# A nanobody against the DUF11 domain-containing protein from the DPANN group

The target is the DUF11 domain-containing protein from the DPANN group, and the binder is a nanobody. Residues are numbered sequentially along each chain as shown.

Target sequence: MVSFLRWLLMKKKMAFFAAFIVMSFFFGSSFDSFFGKIRGDETVKAGETLQYHVNVVNHAEEEIEDVNVKIFIYDLDEMIVTSTFDVENKDNSARSLLWDTSDVEPGEYLARITLSNDEFREVKHRYITII

Starting nanobody, the first baseline: QVQLQESGGGLVQAGGSLRLTCALSERPDSVNGMGWFRQPPGKEREFVASLYSYSGRTHYTDSVKGRFTISRDNAENTLYLQMNSLKTEDTAVYYCAAGQIFSITSAEGYDYWGQGTQVTVSS

In silico complex, binder last:
Amino acid sequence: MVSFLRWLLMKKKMAFFAAFIVMSFFFGSSFDSFFGKIRGDETVKAGETLQYHVNVVNHAEEEIEDVNVKIFIYDLDEMIVTSTFDVENKDNSARSLLWDTSDVEPGEYLARITLSNDEFREVKHRYITII
Amino acid sequence: QVQLQESGGGLVQAGGSLRLTCALSERPDSVNGMGWFRQPPGKEREFVASLYSYSGRTHYTDSVKGRFTISRDNAENTLYLQMNSLKTEDTAVYYCAAGQIFSITSAEGYDYWGQGTQVTVSS
Repeated sequence: MVSFLRWLLMKKKMAFFAAFIVMSFFFGSSFDSFFGKIRGDETVKAGETLQYHVNVVNHAEEEIEDVNVKIFIYDLDEMIVTSTFDVENKDNSARSLLWDTSDVEPGEYLARITLSNDEFREVKHRYITII
Repeated sequence: QVQLQESGGGLVQAGGSLRLTCALSERPDSVNGMGWFRQPPGKEREFVASLYSYSGRTHYTDSVKGRFTISRDNAENTLYLQMNSLKTEDTAVYYCAAGQIFSITSAEGYDYWGQGTQVTVSS
């Protein structure tokens, strides 16, 4: 397991007090996505509820705080958002997103699934077919 | 916690109009939709109208389509139901609701509910 907290990002100018810090502070964490498995319907009948389960996995040594998950449906300009939640270090948490497809025209739609807080943003895309 | 308070109910003659207001104490990003339900005397609560928070997309039950209009004022955290051409069968307790929408016609899709306001339409 690689923690970005164990690897240092070097700064050329070691300003003062802050200088000693922090040489050790970063790298590895940027390699690991916080997305776990995304499970859900790829095809739904118009009028039924589409459901996605998004697993959020924290491989790091520190908690990630105030994360949410969003689904944005491009051609419909529609967005569904979870409440915020925290994920403890070395733990995971799953969230469900539900989208009611009533009055949606049959067709293929692109969804953007965003996992984010103030410090990071990760994106995945999925196609959804409404029949 | 989101708290909802309906107002604007009352007694009105058939053919008249009434506007319901629902004040939300807050509207977190996870409030994906808002809607109105009603419970006629001796009947189950039924869907009336809904509005998606982001897109503004609306949906109406057939019996009110063309007569009722759902709308909102985001600056005031307020949801409205304008009811025109009222009929005696519109008599009910009207409830405001908000939350994630699992199905726009299902109460299960709404996490927060008001206490209701009585609308009575006399002939």

Every structure and every effect reported here is computed by a model, not measured; the effects are likely, but they remain unverified.

## The CDR1 and CDR2 loops

Trial 1 combines two substitutions, D29G in CDR1 and Y54Q in CDR2. Note on D29G with Y54Q: predicted binding goes down, by a large margin, and the starting design remains the baseline. In that baseline the binder's Asp29 only grazes the target's Val81, whereas Tyr54 lies against the target's Phe72, Asp77, Glu78 and Met79. The variant has no reliable modelled placement, so its own contacts cannot be read. Glutamine lacks tyrosine's aromatic ring, which may matter beside Phe72 and Met79, but the pair leaves the two effects unseparated.

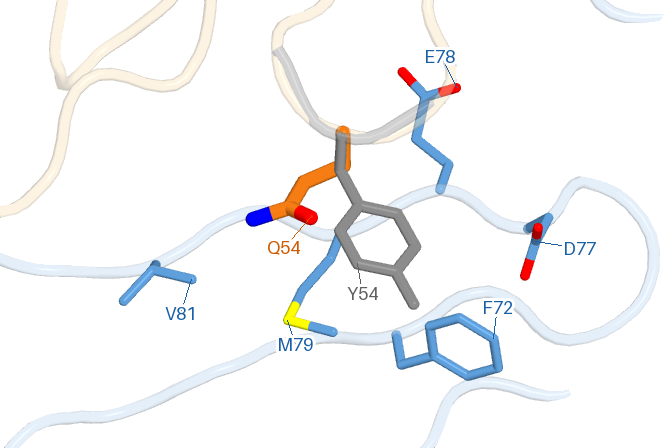
Close-up of Y54Q laid onto the earlier design's pose, with the old side chain in gray, the new one in orange and the target's Phe72, Asp77, Glu78, Met79 and Val81 in blue. The close-ups each come from a single predicted structure, whose polar contacts are dashed; a bond that most other predictions lack is treated as absent in the text.

Trial 2 joins N32I in CDR1 to F102D in CDR3. In silico, the double variant's affinity declines steeply relative to the baseline, which is unchanged. The binder's Asn32 sits against the target's Ile80 and its side chain hydrogen-bonds to the backbone of Val81. Phe102 rests on the target's Leu98, while its own backbone hydrogen-bonds to Thr49. The model does not settle on a dependable pose for the variant. Isoleucine cannot make a side-chain hydrogen bond and aspartate puts a charge near Leu98, so either change could plausibly contribute.

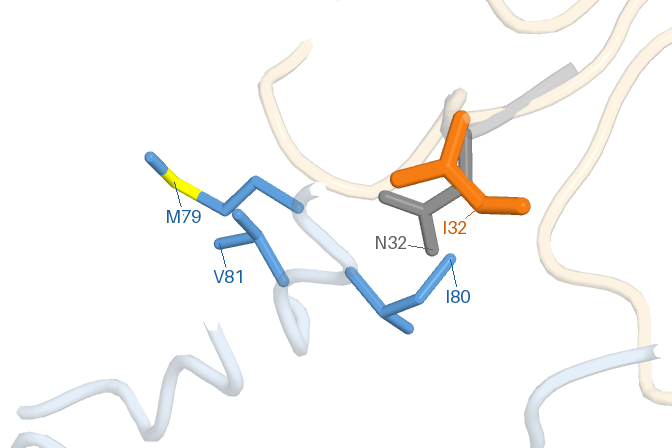
Close-up of N32I laid onto the earlier design's pose, with the target's Met79, Ile80 and Val81.

Trial 3 tests N32R together with R57I in CDR2. With the starting design as the baseline, this pair is predicted to lower affinity for the target severely, and it is not carried forward. The binder's Arg57 forms a salt bridge with the target's Glu78, and its side chain also hydrogen-bonds to the backbone of Asp100 and Ser102. Isoleucine has neither the charge nor the polar groups for those roles, a likely handicap. The new arginine at position 32 replaces the small, neutral Asn32 at the same time, so the blame cannot be divided, and the variant's contacts are too uncertain to help.

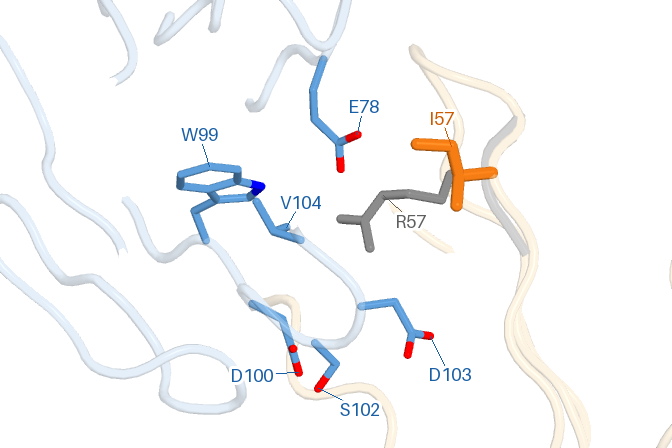
Close-up of R57I laid onto the earlier design's pose, with the target's Glu78, Trp99, Asp100, Ser102, Asp103 and Val104.

## Around the target's Glu78

Trial 4 makes one substitution, Y52H in CDR2. The predicted affinity of the Y52H variant, set against the baseline, comes out far behind, so Tyr52 stays. This tyrosine lies against the target's Glu78 and Ile80, and its side chain hydrogen-bonds to the backbone of Asp100. Histidine is aromatic too, but it is smaller and more polar, which may suit the neighborhood of Ile80 less well. With no trustworthy pose for the variant, that remains an inference.

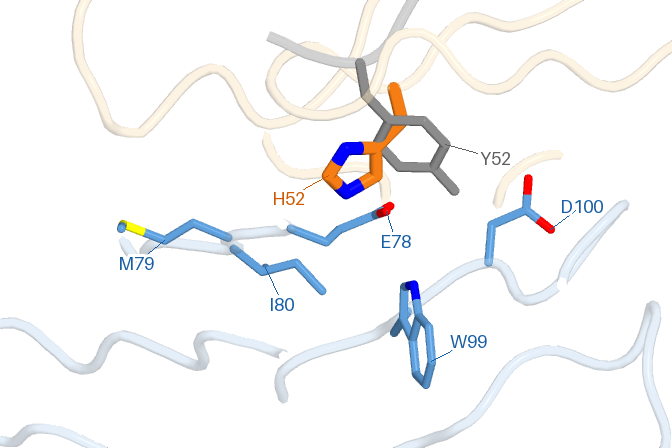
Close-up of Y52H, with the target's Glu78, Met79, Ile80, Trp99 and Asp100.

Trial 5 changes Tyr54 alone, through Y54L. Predicted affinity class for Y54L: strongly compromised, with the baseline unchanged. The tyrosine spans a mixed patch of the target, greasy at Phe72 and Met79 and acidic at Asp77 and Glu78. Leucine keeps the hydrophobic character but loses the ring and the hydroxyl. Because nothing else changes, the loss belongs to this substitution, and it suggests that hydrophobicity alone does not replace tyrosine here. The variant's own placement is unresolved.

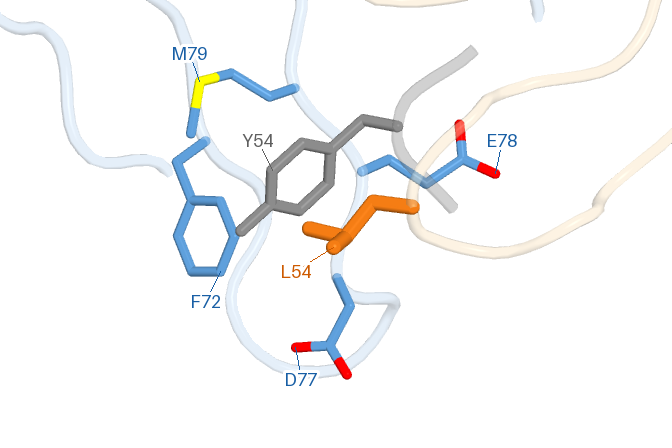
Close-up of Y54L, with the target's Phe72, Asp77, Glu78 and Met79.

Trial 6 is S55D, also in CDR2. Note on S55D: predicted binding goes down sharply, and the baseline keeps its serine. Ser55 is a small residue that touches the target's Glu78 and hydrogen-bonds to it. Aspartate is only slightly larger, but it carries a negative charge, and repulsion between the two acids is the natural inference. The model offers no firm pose in which to check it.

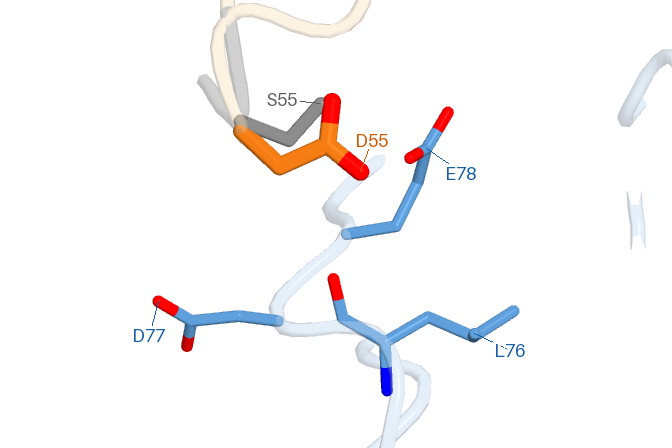
Close-up of S55D laid onto the earlier design's pose, with the target's Leu76, Asp77 and Glu78.

Trial 7 returns to Arg57, this time with the single substitution R57L. In silico, the R57L variant's affinity is far below that of the baseline, which again stands. The arginine it removes pairs with the target's Glu78 and reaches the backbone of Asp100 and Ser102. Leucine is sizeable but uncharged, so it can offer Glu78 no salt bridge, and this probably explains much of the loss. Unlike R57I in trial 3, the change has no partner, so the effect can be assigned to position 57, even though the variant's pose is unclear.

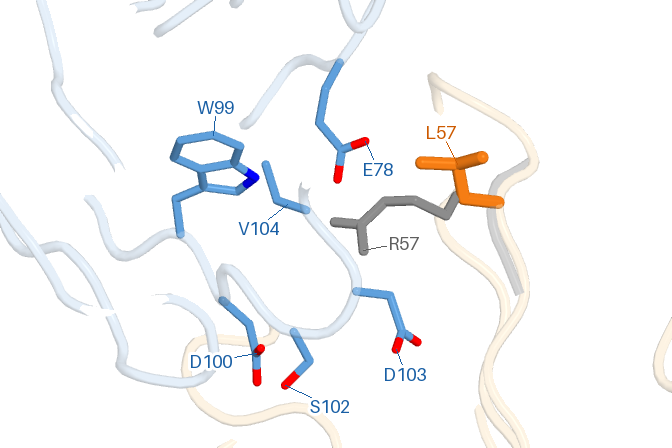
Close-up of R57L laid onto the earlier design's pose, with the target's Glu78, Trp99, Asp100, Ser102, Asp103 and Val104.

Trial 8 pairs D29N in CDR1 with Y54E in CDR2. With the starting design still the baseline, the pair is predicted to lower affinity for the target drastically, and neither change is kept. Asp29 has only a faint contact with the target's Val81, while Tyr54 covers Phe72, Asp77, Glu78 and Met79. Glutamate would bring a negative charge towards two target acids. Repulsion can be only part of the story, however, since uncharged leucine also fails at position 54 in the predictions. The share due to D29N is unknown, and the variant's contacts are not resolved.

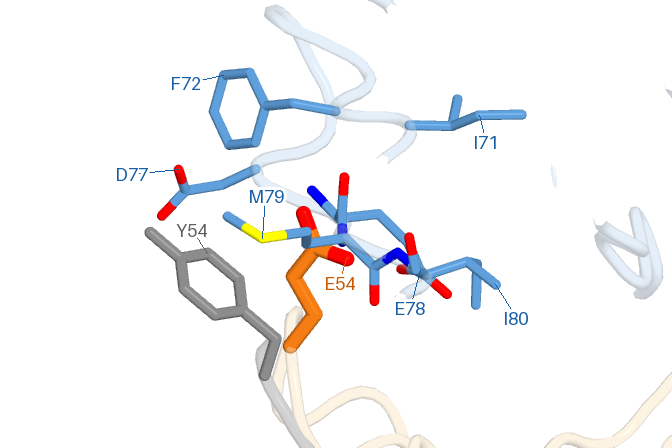
Close-up of Y54E laid onto the earlier design's pose, with the target's Ile71, Phe72, Asp77, Glu78, Met79 and Ile80.

## From Ile80 to Asp100

Trial 9 isolates CDR1 position 32 with N32D. The predicted affinity of the N32D variant, set against the baseline, comes out far behind, and Asn32 is retained. Asparagine and aspartate are nearly the same size, so the main difference is a neutral amide exchanged for a negative charge. That points to the amide as the better match for a site where the side chain touches the target's Ile80 and hydrogen-bonds to the backbone of Val81. No settled pose shows what the aspartate does instead.

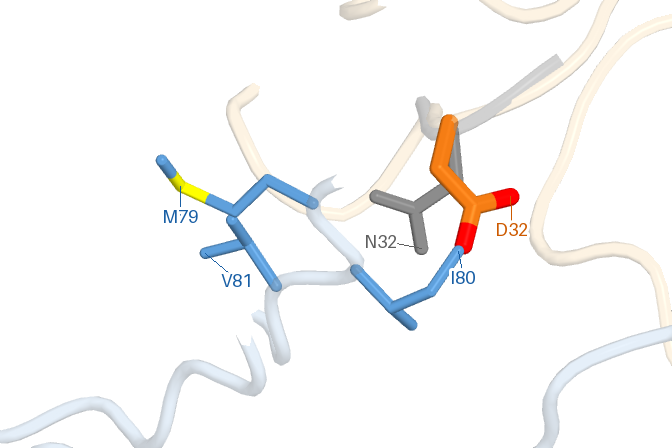
Close-up of N32D laid onto the earlier design's pose, with the target's Met79, Ile80 and Val81.

Trial 10 brings together Y52N in CDR2 and I104K in CDR3. Predicted affinity class for Y52N with I104K: heavily compromised, and the baseline does not move. Tyr52 contacts the target's Glu78 and Ile80 and hydrogen-bonds to the backbone of Asp100. Ile104 lies against Asp100 and Ser102, with its own backbone hydrogen-bonded to Asp100. A lysine near Asp100 might look attractive on charge grounds, yet the combination fares badly. With two changes and no reliable pose, the contacts do not say which one is responsible.

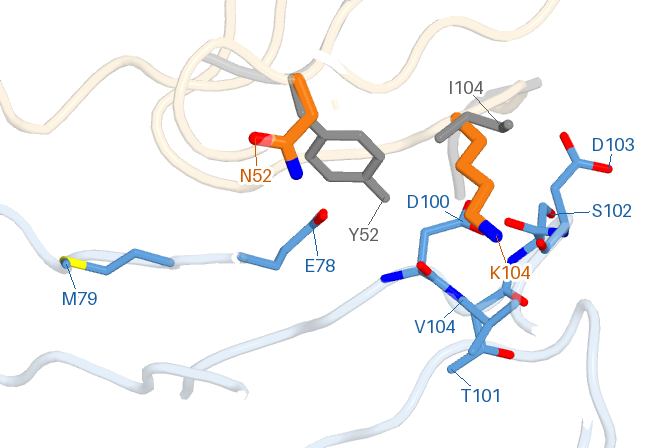
Close-up of I104K and Y52N laid onto the earlier design's pose, with the target's Glu78, Met79, Asp100, Thr101, Ser102, Asp103 and Val104.

## The CDR1 edge

Trial 11 alters two neighboring CDR1 residues, D29E and S30W. Note on D29E with S30W: predicted binding goes up, a plain gain, and the double variant becomes the baseline. Before the change, Asp29 barely reaches the target's Val81. Glu29 now lies against Val81 and forms a salt bridge with the target's Lys70. Trp30 touches the same two target residues as Ser30 did, Thr82 and Ser83, with a much larger side chain. The new pairing of opposite charges is a reasonable explanation, but the substitutions arrive together and the gain cannot be credited to either one.

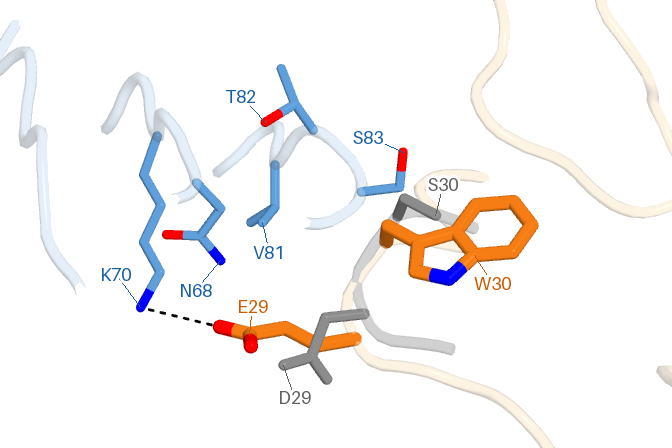
Close-up of S30W and D29E, with the target's Asn68, Lys70, Val81, Thr82 and Ser83.

Trial 12 reverses one of those changes with W30S and adds Q100K in CDR3. In silico, the W30S and Q100K variant's affinity declines severely relative to the new baseline, which keeps Trp30 and Gln100. The tryptophan lies on the target's Thr82 and Ser83, and Gln100 skirts Val81 and the same two residues. Serine occupies position 30 in the starting design, which has a readable interface, so W30S alone is not an obvious cause of so large a drop. The new lysine may contribute, but the pair cannot be separated and the variant's pose is not dependable.

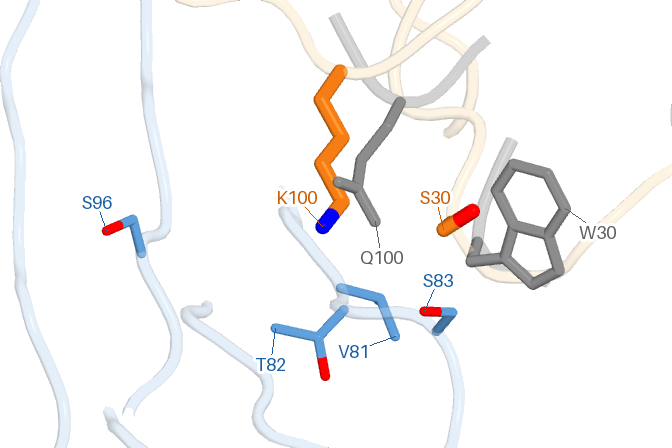
Close-up of W30S and Q100K, with the target's Val81, Thr82, Ser83 and Ser96.

Trial 13 combines Y54K in CDR2 with I104P in CDR3. Measured against the trial 11 baseline, the pair is predicted to lower affinity for the target by a wide margin, and it is set aside. Tyr54 still covers Phe72, Asp77, Glu78 and Met79, and Ile104 still lies against Asp100. Lysine carries a charge opposite to that of the two acids, but it has no aromatic ring, a lack it shares with the other replacements tried at position 54. Proline's effect cannot be separated from it, and the model gives no secure contacts.

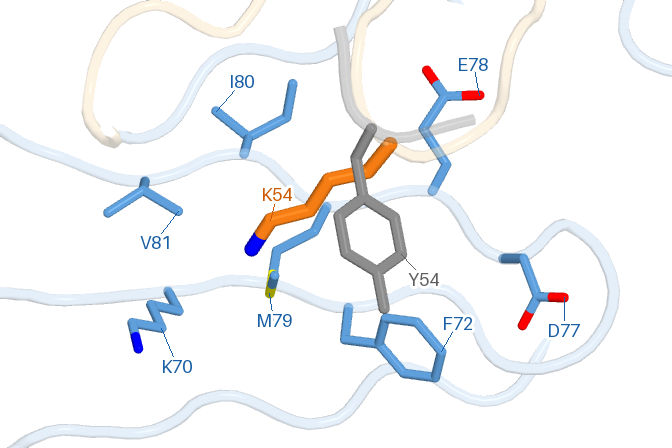
Close-up of Y54K laid onto the earlier design's pose, with the target's Lys70, Phe72, Asp77, Glu78, Met79, Ile80 and Val81.

## Leu98 and the middle of CDR2

Trial 14 is the single CDR3 substitution F102Y. The predicted affinity of the F102Y variant, set against the baseline, comes out behind, a plain loss rather than a collapse. Phe102 rests on the target's Leu98, and Tyr102 does the same. The added hydroxyl may be unwelcome beside that greasy leucine. Elsewhere Tyr54 gains contact with Val81, while Tyr52 loses Ile80, Trp99 and its hydrogen bond to the backbone of Asp100. Phe102 stays in the baseline.

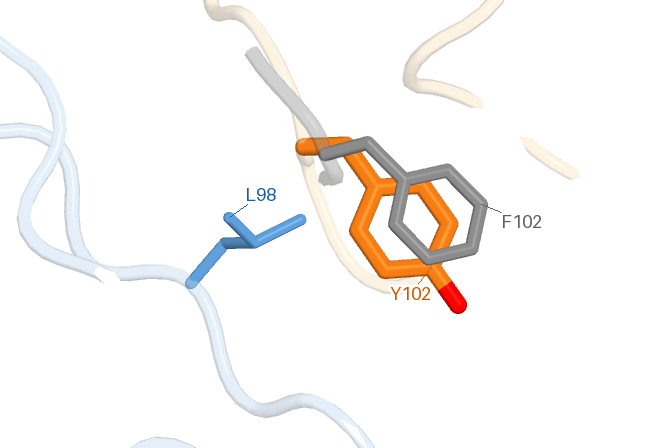
Close-up of F102Y, with the target's Leu98.

Trial 15 places methionine at CDR2 position 52 through Y52M. Predicted affinity class for Y52M: improved, a plain gain, and the variant becomes the baseline. The result is not what the contacts would suggest. Tyr52 lies against the target's Glu78, Ile80 and Trp99 and hydrogen-bonds to the backbone of Asp100, whereas Met52 keeps only the contact with Glu78. Methionine is hydrophobic and flexible, but the listed contacts do not explain why it ranks higher. The trial also shows that Tyr52's hydrogen bond is dispensable in the model.

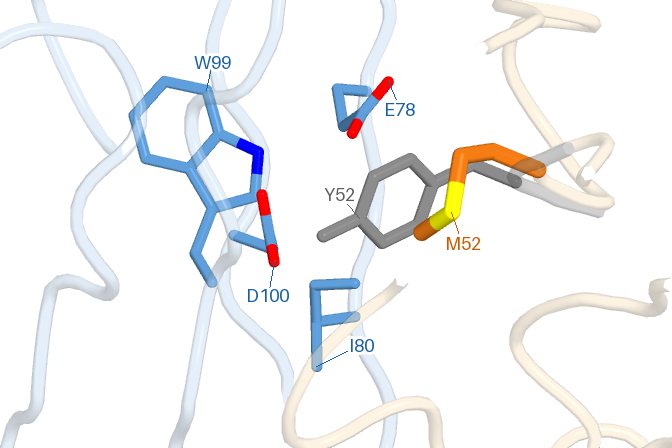
Close-up of Y52M, with the target's Glu78, Ile80, Trp99 and Asp100.

Trial 16 tests the adjacent position with S53W. Note on S53W: predicted binding stays about where it is, and the baseline keeps Ser53. Neither the serine nor the tryptophan holds a lasting contact with the target, so a large aromatic side chain gains nothing visible here. Tyr54 loses its contacts with Phe72 and Asp77, yet the ranking hardly changes, and the contacts do not explain why.

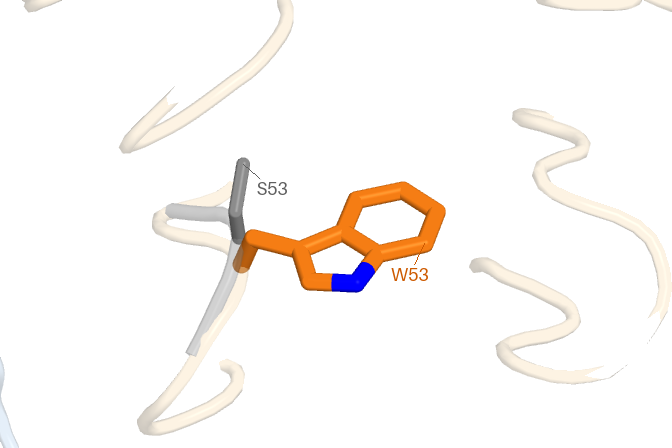
Close-up of S53W, with no target residue close enough to be drawn.

Trial 17 introduces two arginines, M52R in CDR2 and F102R in CDR3. In silico, the double variant's affinity declines plainly relative to the baseline, which is unchanged. Arg52 gains salt bridges with the target's Glu78 and Asp103 and a hydrogen bond to the backbone of Asp100. Arg102 keeps the contact with Leu98 and the backbone hydrogen bond to Thr49. Asn32, however, exchanges Ile80 and the backbone of Val81 for the backbone of Met79, and Tyr54 loses Phe72. More salt bridges do not bring a better prediction here, and the pair hides which arginine costs more.

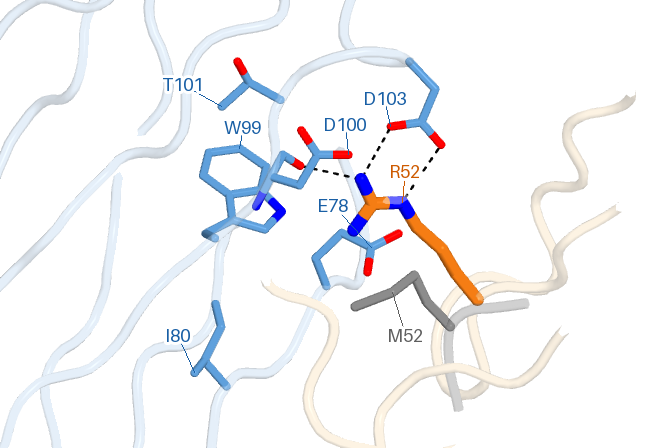
Close-up of M52R, with the target's Glu78, Ile80, Trp99, Asp100, Thr101 and Asp103.

Trial 18 combines N32Y in CDR1 with Y54N in CDR2. With the trial 15 design as the baseline, the pair is predicted to lower affinity for the target greatly, and it is not adopted. Asn32 touches Ile80 and hydrogen-bonds to the backbone of Val81, while Tyr54 lies against Phe72, Asp77 and Met79. The exchange puts a bulky ring where a small amide sat and a small amide where a ring sat, so a mismatch of size at both places is plausible. Their separate costs are unknown, and the pose is unreliable.

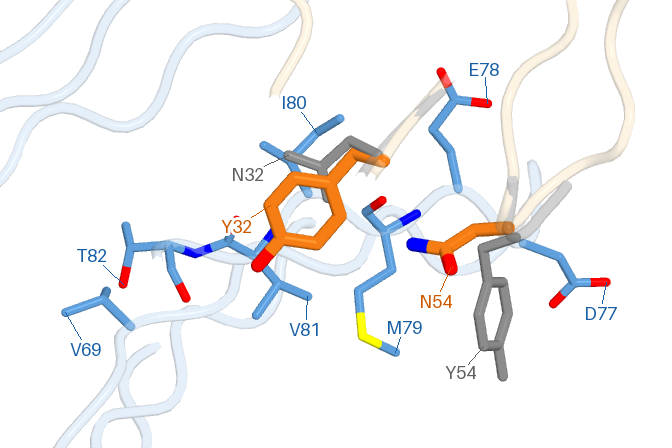
Close-up of N32Y and Y54N laid onto the earlier design's pose, with the target's Val69, Asp77, Glu78, Met79, Ile80, Val81 and Thr82.

## What this target wants from a binder

The overall best design is the one from trial 15, which carries D29E, S30W and Y52M. It is predicted to bind far better than the starting design, although the model is only moderately confident in its interface.

Final nanobody: QVQLQESGGGLVQAGGSLRLTCALSERPEWVNGMGWFRQPPGKEREFVASLMSYSGRTHYTDSVKGRFTISRDNAENTLYLQMNSLKTEDTAVYYCAAGQIFSITSAEGYDYWGQGTQVTVSS

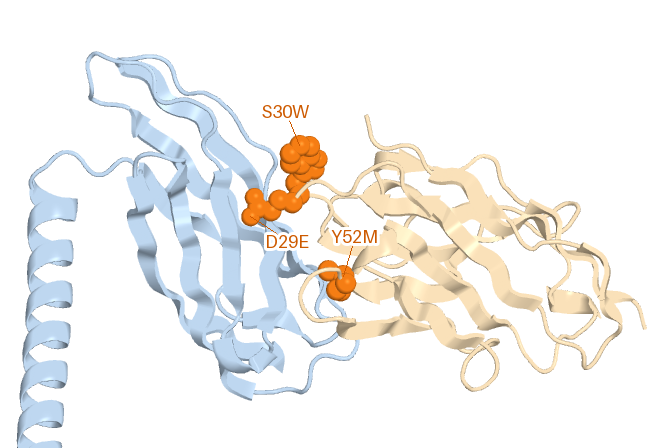
The whole final complex, with the target in pale blue, the binder in pale orange and the side chains that differ from the start shown as orange spheres.

The predictions favor a binder whose CDR2 meets the target's acidic and greasy strand surface with distinct side chains. Position 54 calls for tyrosine: leucine fails there on its own, and glutamine, glutamate, lysine and asparagine all fail in pairs. Position 57 calls for arginine, which answers Glu78 and reaches the backbone of Asp100 and Ser102; leucine alone is heavily penalized. Position 55 favors a small, neutral, polar residue, and a negative charge facing Glu78 is best avoided.

In CDR1, position 32 favors asparagine beside Ile80 and Val81. Aspartate fails alone, while isoleucine, arginine and tyrosine fail only in company. Glutamate at 29, near Lys70, and tryptophan at 30, on Thr82 and Ser83, are favored as a pair, with their separate merits unknown.

Position 52 is more open. Methionine is preferred to tyrosine, histidine does badly alone, and asparagine and arginine do badly in pairs, so a hydrophobic side chain seems the safer choice. In CDR3, phenylalanine at 102 suits Leu98 better than tyrosine, and the paired trials with aspartate and arginine give no reason to add charge. Isoleucine at 104 is worth keeping, though lysine and proline are tested there only alongside other changes. Position 53 offers little to gain from bulk. Above all, the predictions favor matching each side chain to its neighbors over simply adding contacts or charges.